Student: The target is an XRE-family HTH domain DNA-binding transcriptional regulator from Coprobacillaceae: MYNNFNLRIGQYLKNARKKNGLTQEELGKMIGKSKAWYVDIERGKNNLYFSDAKSLCEALNIDINELAKYAGGNDFHPKK

The starting nanobody, numbered sequentially, is: QVQLQESGGGLVQAGGSLRLSCAASGRTSSIIRNGWFRQAPGKEREFVAAVTVDTGKTYNADSVKGRFTISRDNAKNTVSLQMNSLKPEDTAVYYCAAIVRPRGSSEYIRYWGQGTQVTVSS

Here is the predicted structure of the unmutated complex.
């Protein structure tokens, strides 16, 4: 199930993961999840529980508040 | 431009311990993360542990939590894997990995060692 909030979360995490030099499998496994689970998060298919968001942000060394601002705020078209 | 050499593998009885080492040479200042992976016969290579160079934060796969500890010596450019309470299912070739960010690039390169065999007998 897609929504704009989940799609934006997935986009933010994908960019951070690439900056950290991690595969989707590695990042999923690092926080105790499967590759498939993490792939669905990046695709915006599933809601992200707060505990998992915290774990991902810690593993990626990113600010969970900035992730939340990105996911919830948007005065711009997604393709830009 | 980074070379990795593993050592410390061998044969050990279940319940025993081994310490693997990985020496990095070449352009090591660009390494941002080190890791250990393993591959058993007929299985895919799987993540074991990682350490982030800048923060020192470590990560372990669930299957080895509490038993394996990754550490890094920044001065010697070595990374180690202390393996305690070994089980027959830990038998595998263990590979050291380094993630490098080349200067002036947003892309990352992953380097692998040749692997070292760990065999745990029952």
């Amino acid at each position: 199930m897609y929504n704009n909030f989940n799609l934006r979360i997935g986009q933010y995490l994908k960019n951070a993961r690439k900056k950290n030099g991690l595969t989707q499998e590695e990042l999923g496994k690092m926080i105790g999840k499967s590759k498939a689970w993490y792939v669905d998060i990046e695709r915006g298919k599933n809601n992200l529980y707060f505990s998992d968001a915290k774990s991902l942000c810690e593993a990626l060394n990113i600010d969970i508040n900035e992730l939340a601002k990105y996911a919830g705020g948007n005065d711009f078209h997604p393709k830009k | 431009q980074v070379q990795l050499q593993e050592s410390g593998g061998g044969l050990v009885q279940a319940g025993g311990s081994l310490r693997l080492s990985c020496a990095a040479s070449g352009r090591t200042s660009s390494i941002i993360r080190n890791g250990w992976f393993r591959q058993a016969p007929g299985k895919e290579r799987e993540f074991v542990a990682a350490v982030t160079v800048d923060t020192g934060k470590t990560y372990n796969a669930d299957s080895v939590k509490g038993r394996f500890t990754i550490s890094r010596d920044n001065a010697k450019n070595t990374v180690s894997l202390q393996m305690n309470s070994l089980k027959p299912e830990d038998t595998a070739v263990y590979y050291c990995a380094a993630i490098v960010r080349p200067r002036g690039s947003s892309e990352y390169i992953r380097y692998w060692g040749q692997g070292t065999q760990v065999t745990v007998s029952s």

Tutor: Every structure and effect here is predicted by a model, with no binding measured.

Student: Would you expect Y59->I to destabilise the complex?

Tutor: Yes, it is likely destabilised. Y59, in the binder's CDR2, rests against the target's M30 and A59 and hydrogen-bonds to the E58 backbone. Isoleucine lacks both the ring and the hydroxyl, and the model cannot place this candidate reliably. The starting design remains the baseline.

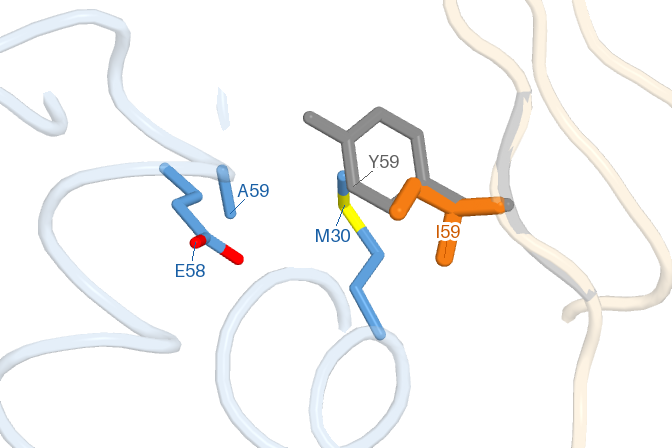
Y59->I overlaid on the baseline pose near target M30, E58 and A59, with the old side chain gray, the new orange and target residues blue. Only one of the repeated predictions is pictured each time, with dashes for its possible hydrogen bonds; the text goes by what most predictions agree on, which may be fewer bonds.

Student: Should I worry about I32->Y?

Tutor: Yes, binding is predicted to worsen. I32 in CDR1 only grazes the target's N20, and with tyrosine the pose becomes uncertain. A large ring may not fit there, so isoleucine stays.

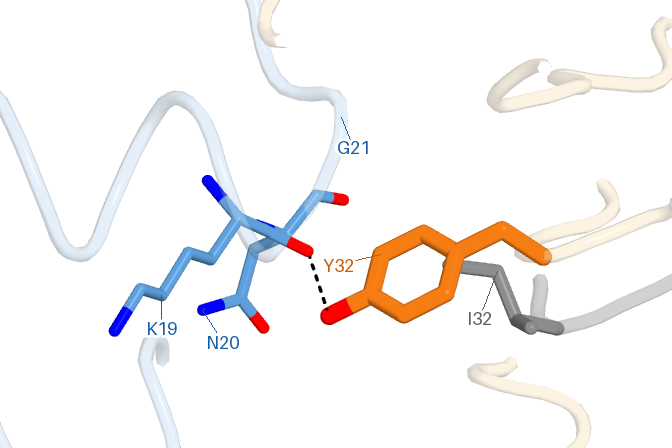
I32->Y beside target K19, N20 and G21.

Student: What is the binding consequence of Y108->L?

Tutor: Reduced binding is predicted. Y108 in CDR3 lies along the target's K18 through G21, where a helix runs into a loop, and hydrogen-bonds to the K19 backbone. Leucine cannot make that bond and yields no dependable pose. The baseline holds.

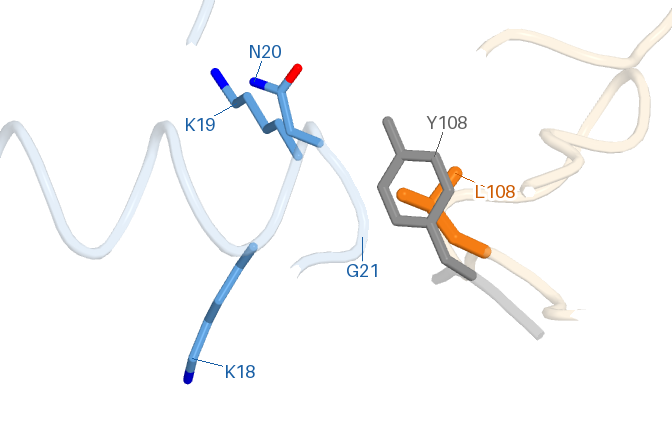
Y108->L with target K18 through G21.

Student: What verdict would you give Y108->T?

Tutor: Very favourable; predicted binding rises sharply. Threonine gives up tyrosine's contacts except with the target's G21, while the binder's R33 gains a hydrogen bond to the target's A59 backbone. Tyrosine's bond is evidently dispensable, and a small polar residue may let the nanobody settle better. This becomes the baseline.

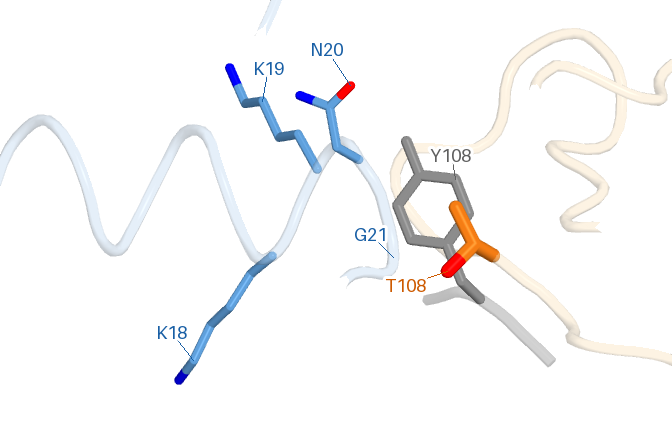
Y108->T with target K18 through G21.

Student: Would T108->W destabilise the complex?

Tutor: Yes, likely by a lot. Threonine sits against the target's G21, whereas tryptophan leaves the pose unresolved. Tyrosine, leucine and tryptophan all trail threonine, which suggests that this spot disfavours bulk. T108 stays.

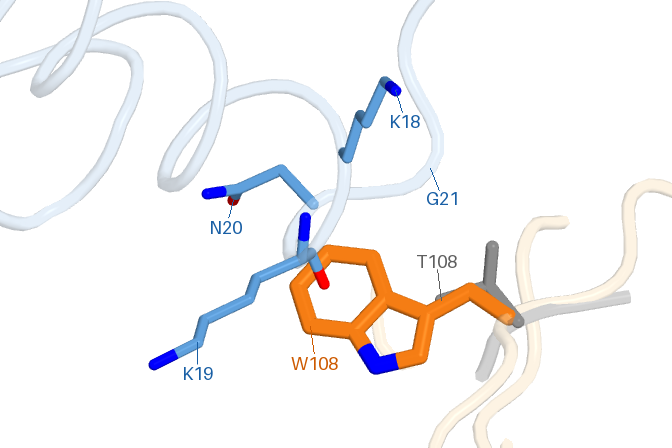
T108->W overlaid on the baseline pose near target K18 through G21.

Student: Is R33->H a concern for binding?

Tutor: No, it is predicted to enhance it greatly. R33 in CDR1 touches the target's L22 and hydrogen-bonds to N20 and the A59 backbone. Histidine gives up L22 and A59, but keeps the N20 bond and also packs against that residue, while the binder's I99 gains contact with L22. A compact polar ring may fit more snugly than a long, flexible arginine. H33 joins T108 in the baseline.

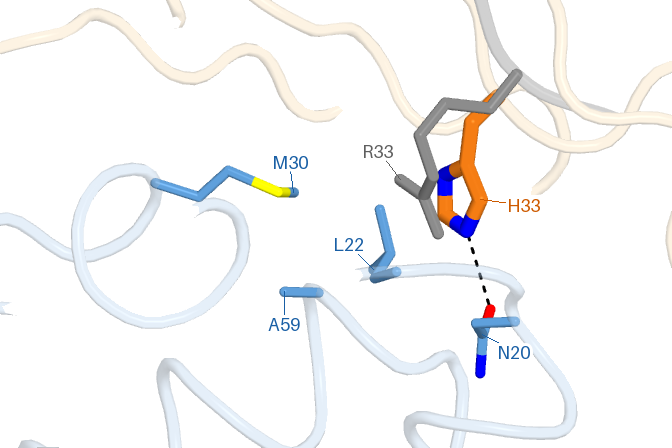
R33->H with target N20, L22, M30 and A59.

Student: Sum up I99->R for me.

Tutor: Much weaker predicted binding. I99 in CDR3 leans on the target's G21 and L22, and arginine gives no trustworthy pose. A charged group probably makes a poor partner for that leucine, so I99 stays.

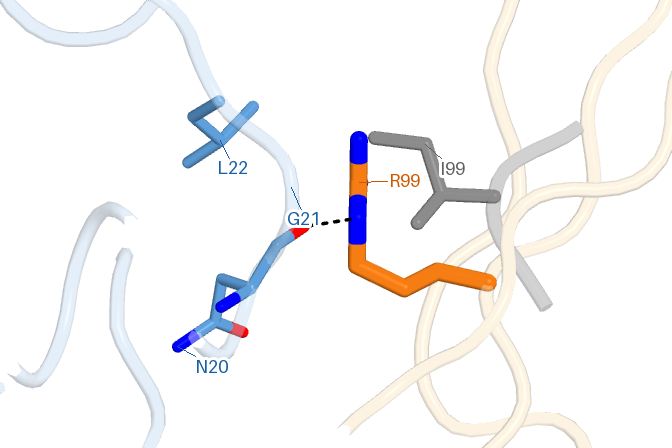
I99->R beside target N20, G21 and L22.

Student: What is your verdict on Y59->N?

Tutor: Very unfavourable; predicted binding falls steeply. In this baseline, tyrosine touches the target's M30 and A59 and hydrogen-bonds to the A59 backbone. Asparagine keeps only M30. The binder's T52 picks up the A59 bond, and T55 bonds to the target's E58 backbone and touches N61, but these gains apparently fall short. Y59 stays.

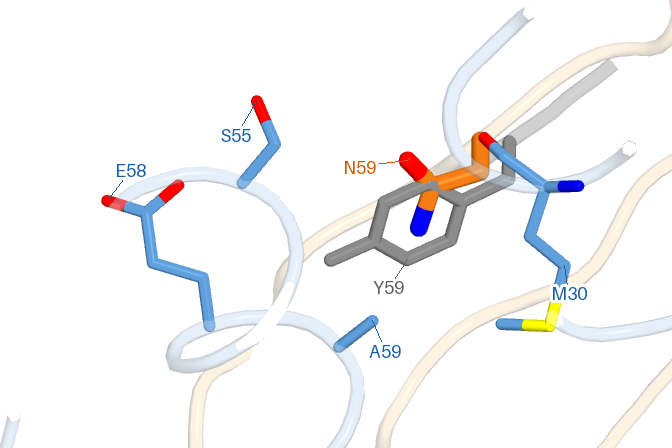
Y59->N with target M30, S55, E58 and A59.

Student: Would you expect R110->Q to destabilise the complex?

Tutor: Yes, severe destabilisation is likely. R110 in CDR3 forms a salt bridge with the target's E26 and a hydrogen bond to the G21 backbone. Glutamine is shorter and neutral, so it cannot form the bridge, and the model finds no convincing pose. Arginine stays.

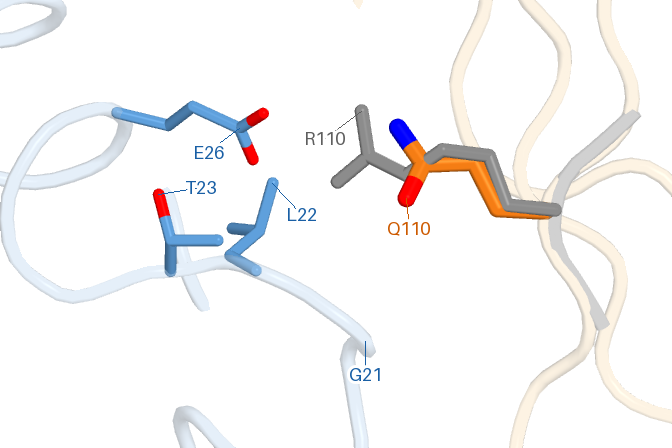
R110->Q overlaid on the baseline pose near target G21, L22, T23 and E26.

Student: Should Y59->V worry me?

Tutor: Yes, binding is predicted to worsen greatly. Valine retains the target's M30 but loses tyrosine's packing and hydrogen bond at A59. Again the binder's T52 takes over that bond and T55 reaches the target's N61, without rescuing the candidate. Nonpolar contact with methionine seems insufficient, and the baseline stands.

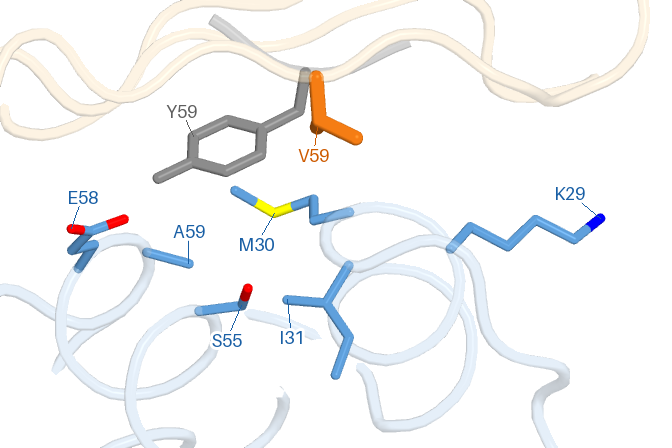
Y59->V with target K29, M30, I31, S55, E58 and A59.

Student: What does D54->T do to binding?

Tutor: It leaves predicted binding about the same. Either residue at this CDR2 position hydrogen-bonds to the target's N61, so a polar partner seems enough, with or without a charge. D54 is retained.

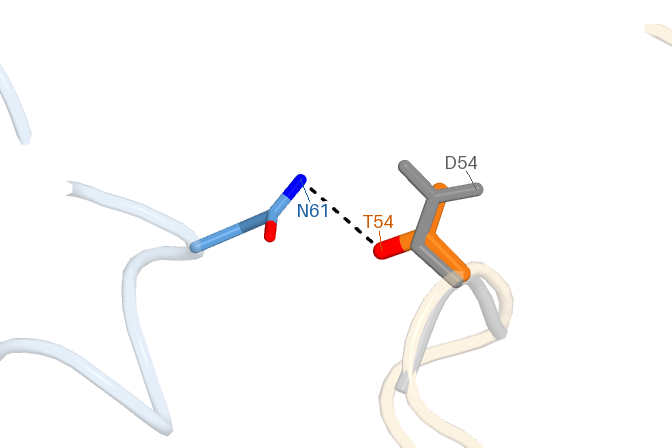
D54->T beside target N61.

Student: How would you judge Y59->W?

Tutor: Neutral; predicted binding is essentially flat. Tryptophan loses the hydrogen bond to the target's A59 backbone but spreads beyond M30 and A59 onto I31, S55 and E58. The wider packing may offset the lost bond. Y59 stays.

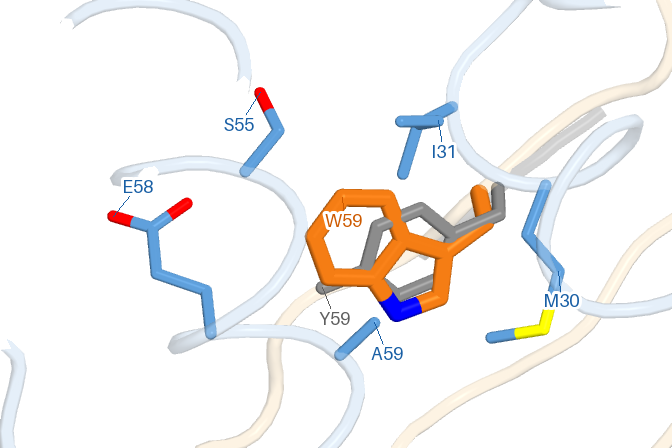
Y59->W with target M30, I31, S55, E58 and A59.

Student: Does I99->D destabilise the complex?

Tutor: Yes, probably badly. Isoleucine's packing on the target's G21 and L22 gives way to faint contact with N20 and L22, and the binder's R110 loses its bond to the G21 backbone. The binder's H33 gains L22 and T108 bonds to the target's K19 backbone, but that is not enough. Both charges fare poorly, suggesting that position 99 needs a hydrophobic side chain. Isoleucine stays.

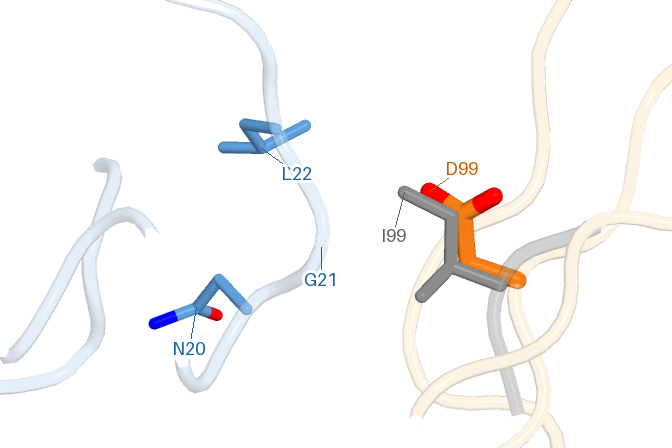
I99->D beside target N20, G21 and L22.

Student: Should I worry about Y59->G?

Tutor: No, it is predicted to enhance binding. Glycine loses tyrosine's hold on the target's A59 and hardly reaches M30. The binder's T52 now both bonds to and packs against A59, and H33 gains the target's L22, although I99 loses G21. Removing the side chain may let CDR2 nestle closer. The T52 bond alone cannot explain it, since asparagine and valine bring that too; perhaps they obstruct a closer fit without offering a ring's broad contact. G59 enters the baseline.

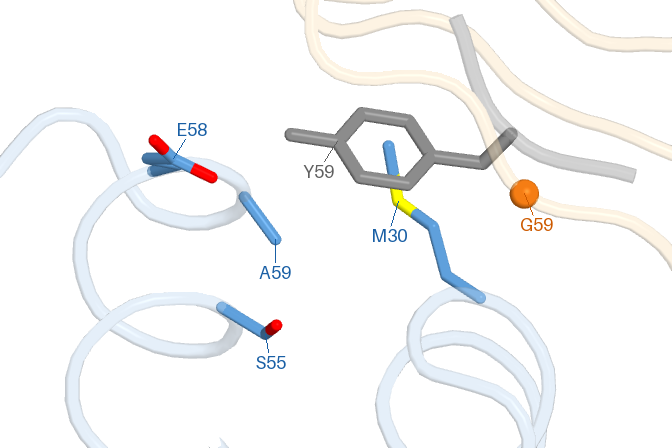
Y59->G with target M30, S55, E58 and A59.

Student: Summarise the effect of R110->T.

Tutor: Greatly reduced binding is predicted. Threonine lacks the charge and reach behind arginine's E26 salt bridge and G21 backbone bond on the target, and no reliable pose emerges. As with glutamine, polarity alone seems inadequate. R110 stays.

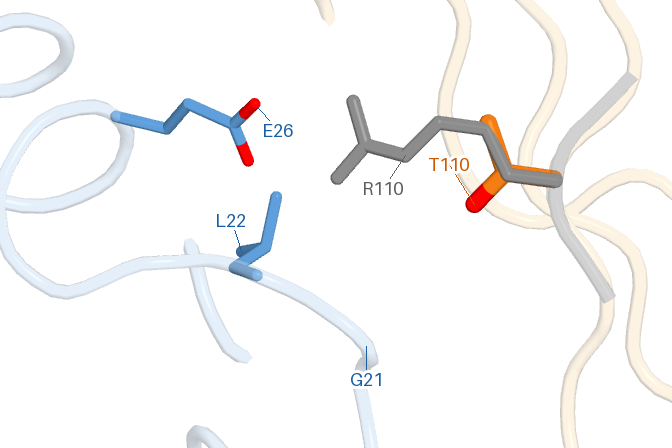
R110->T overlaid on the baseline pose near target G21, L22 and E26.

Student: What verdict does K57->R get?

Tutor: Neutral; predicted binding hardly moves. K57 in CDR2 lies against the target's S55, E58 and A59. Arginine keeps those contacts, adding a hydrogen bond to S55 and a salt bridge with E58. The contacts don't explain why this brings no gain. Lysine stays.

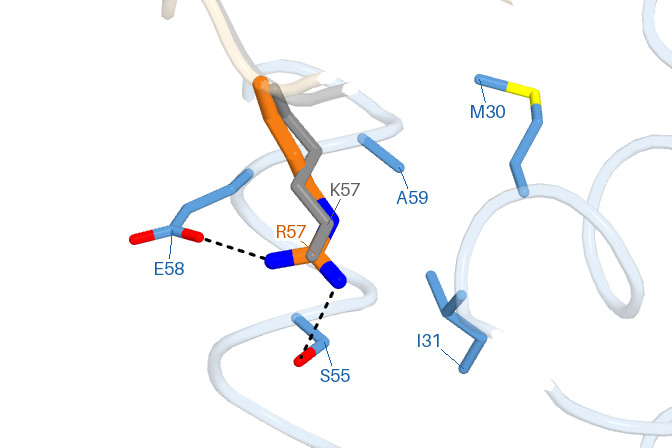
K57->R with target M30, I31, S55, E58 and A59.

Student: Would you expect H33->Q to destabilise the complex?

Tutor: Yes, likely a great deal. Histidine hydrogen-bonds to the target's N20 and presses against N20 and L22. Glutamine could form hydrogen bonds too, yet its pose is uncertain. Since arginine also trails histidine, the ring's shape probably matters. H33 stays.

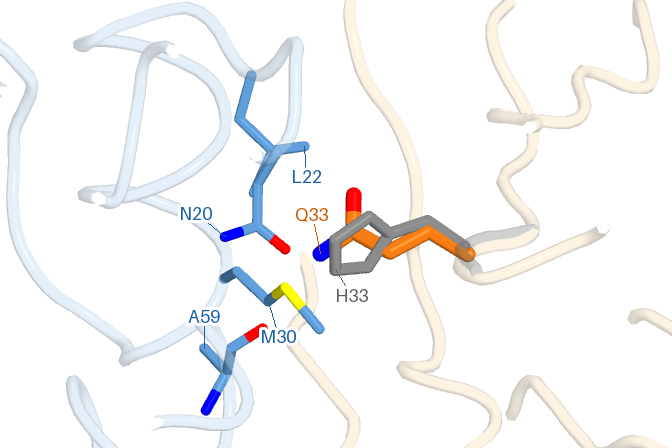
H33->Q overlaid on the baseline pose near target N20, L22, M30 and A59.

Student: Is I32->V anything to worry about?

Tutor: No, it seems to leave predicted binding alone. I32 now rests on the target's N20; valine has no consistent target contact, while the binder's I99 regains G21. This position appears to tolerate trimming better than enlargement. The baseline is unchanged.

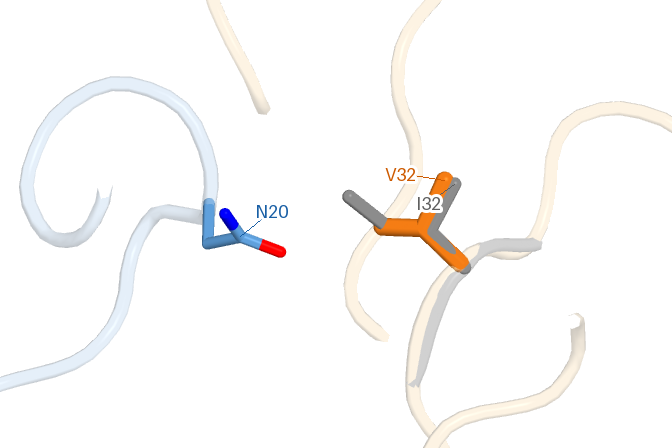
I32->V beside target N20.

Student: Which design comes out best overall?

Tutor: The one carrying Y108->T, R33->H and Y59->G, which has a confidently modelled interface and far better predicted binding than the start: QVQLQESGGGLVQAGGSLRLSCAASGRTSSIIHNGWFRQAPGKEREFVAAVTVDTGKTGNADSVKGRFTISRDNAKNTVSLQMNSLKPEDTAVYYCAAIVRPRGSSETIRYWGQGTQVTVSS

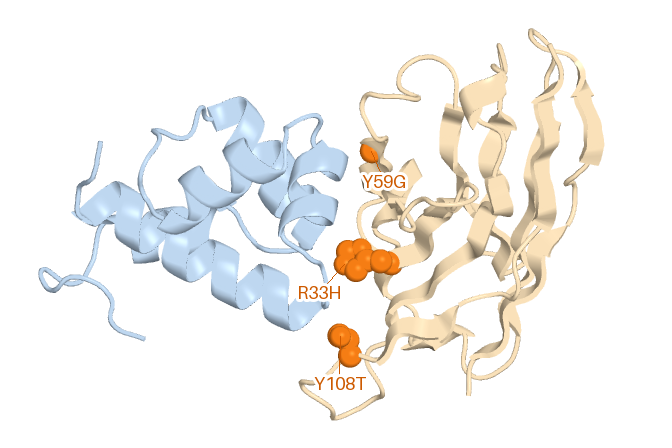
The final complex, with the target pale blue, the binder pale orange and side chains that differ from the start as orange spheres.

Student: So what does this target want from a binder?

Tutor: Around the target's N20, G21, L22 and E26, the predictions favour histidine at binder position 33, hydrophobic isoleucine at 99, small polar threonine at 108, and arginine at 110 for the salt bridge.

Near the target's A59, they favour glycine at binder position 59, with aromatic rings next best, letting T52, T55 and K57 meet the stretch from S55 to N61. Position 54 accepts aspartate or threonine, and 57 lysine or arginine. The framework's F37 and F47 cover the target's E26, K29 and M30 between them, though neither is varied here.

The predictions argue against bulk at 32 or 108, charge at 99, flexible replacements for H33, neutral replacements for R110, and isoleucine, valine or asparagine at 59.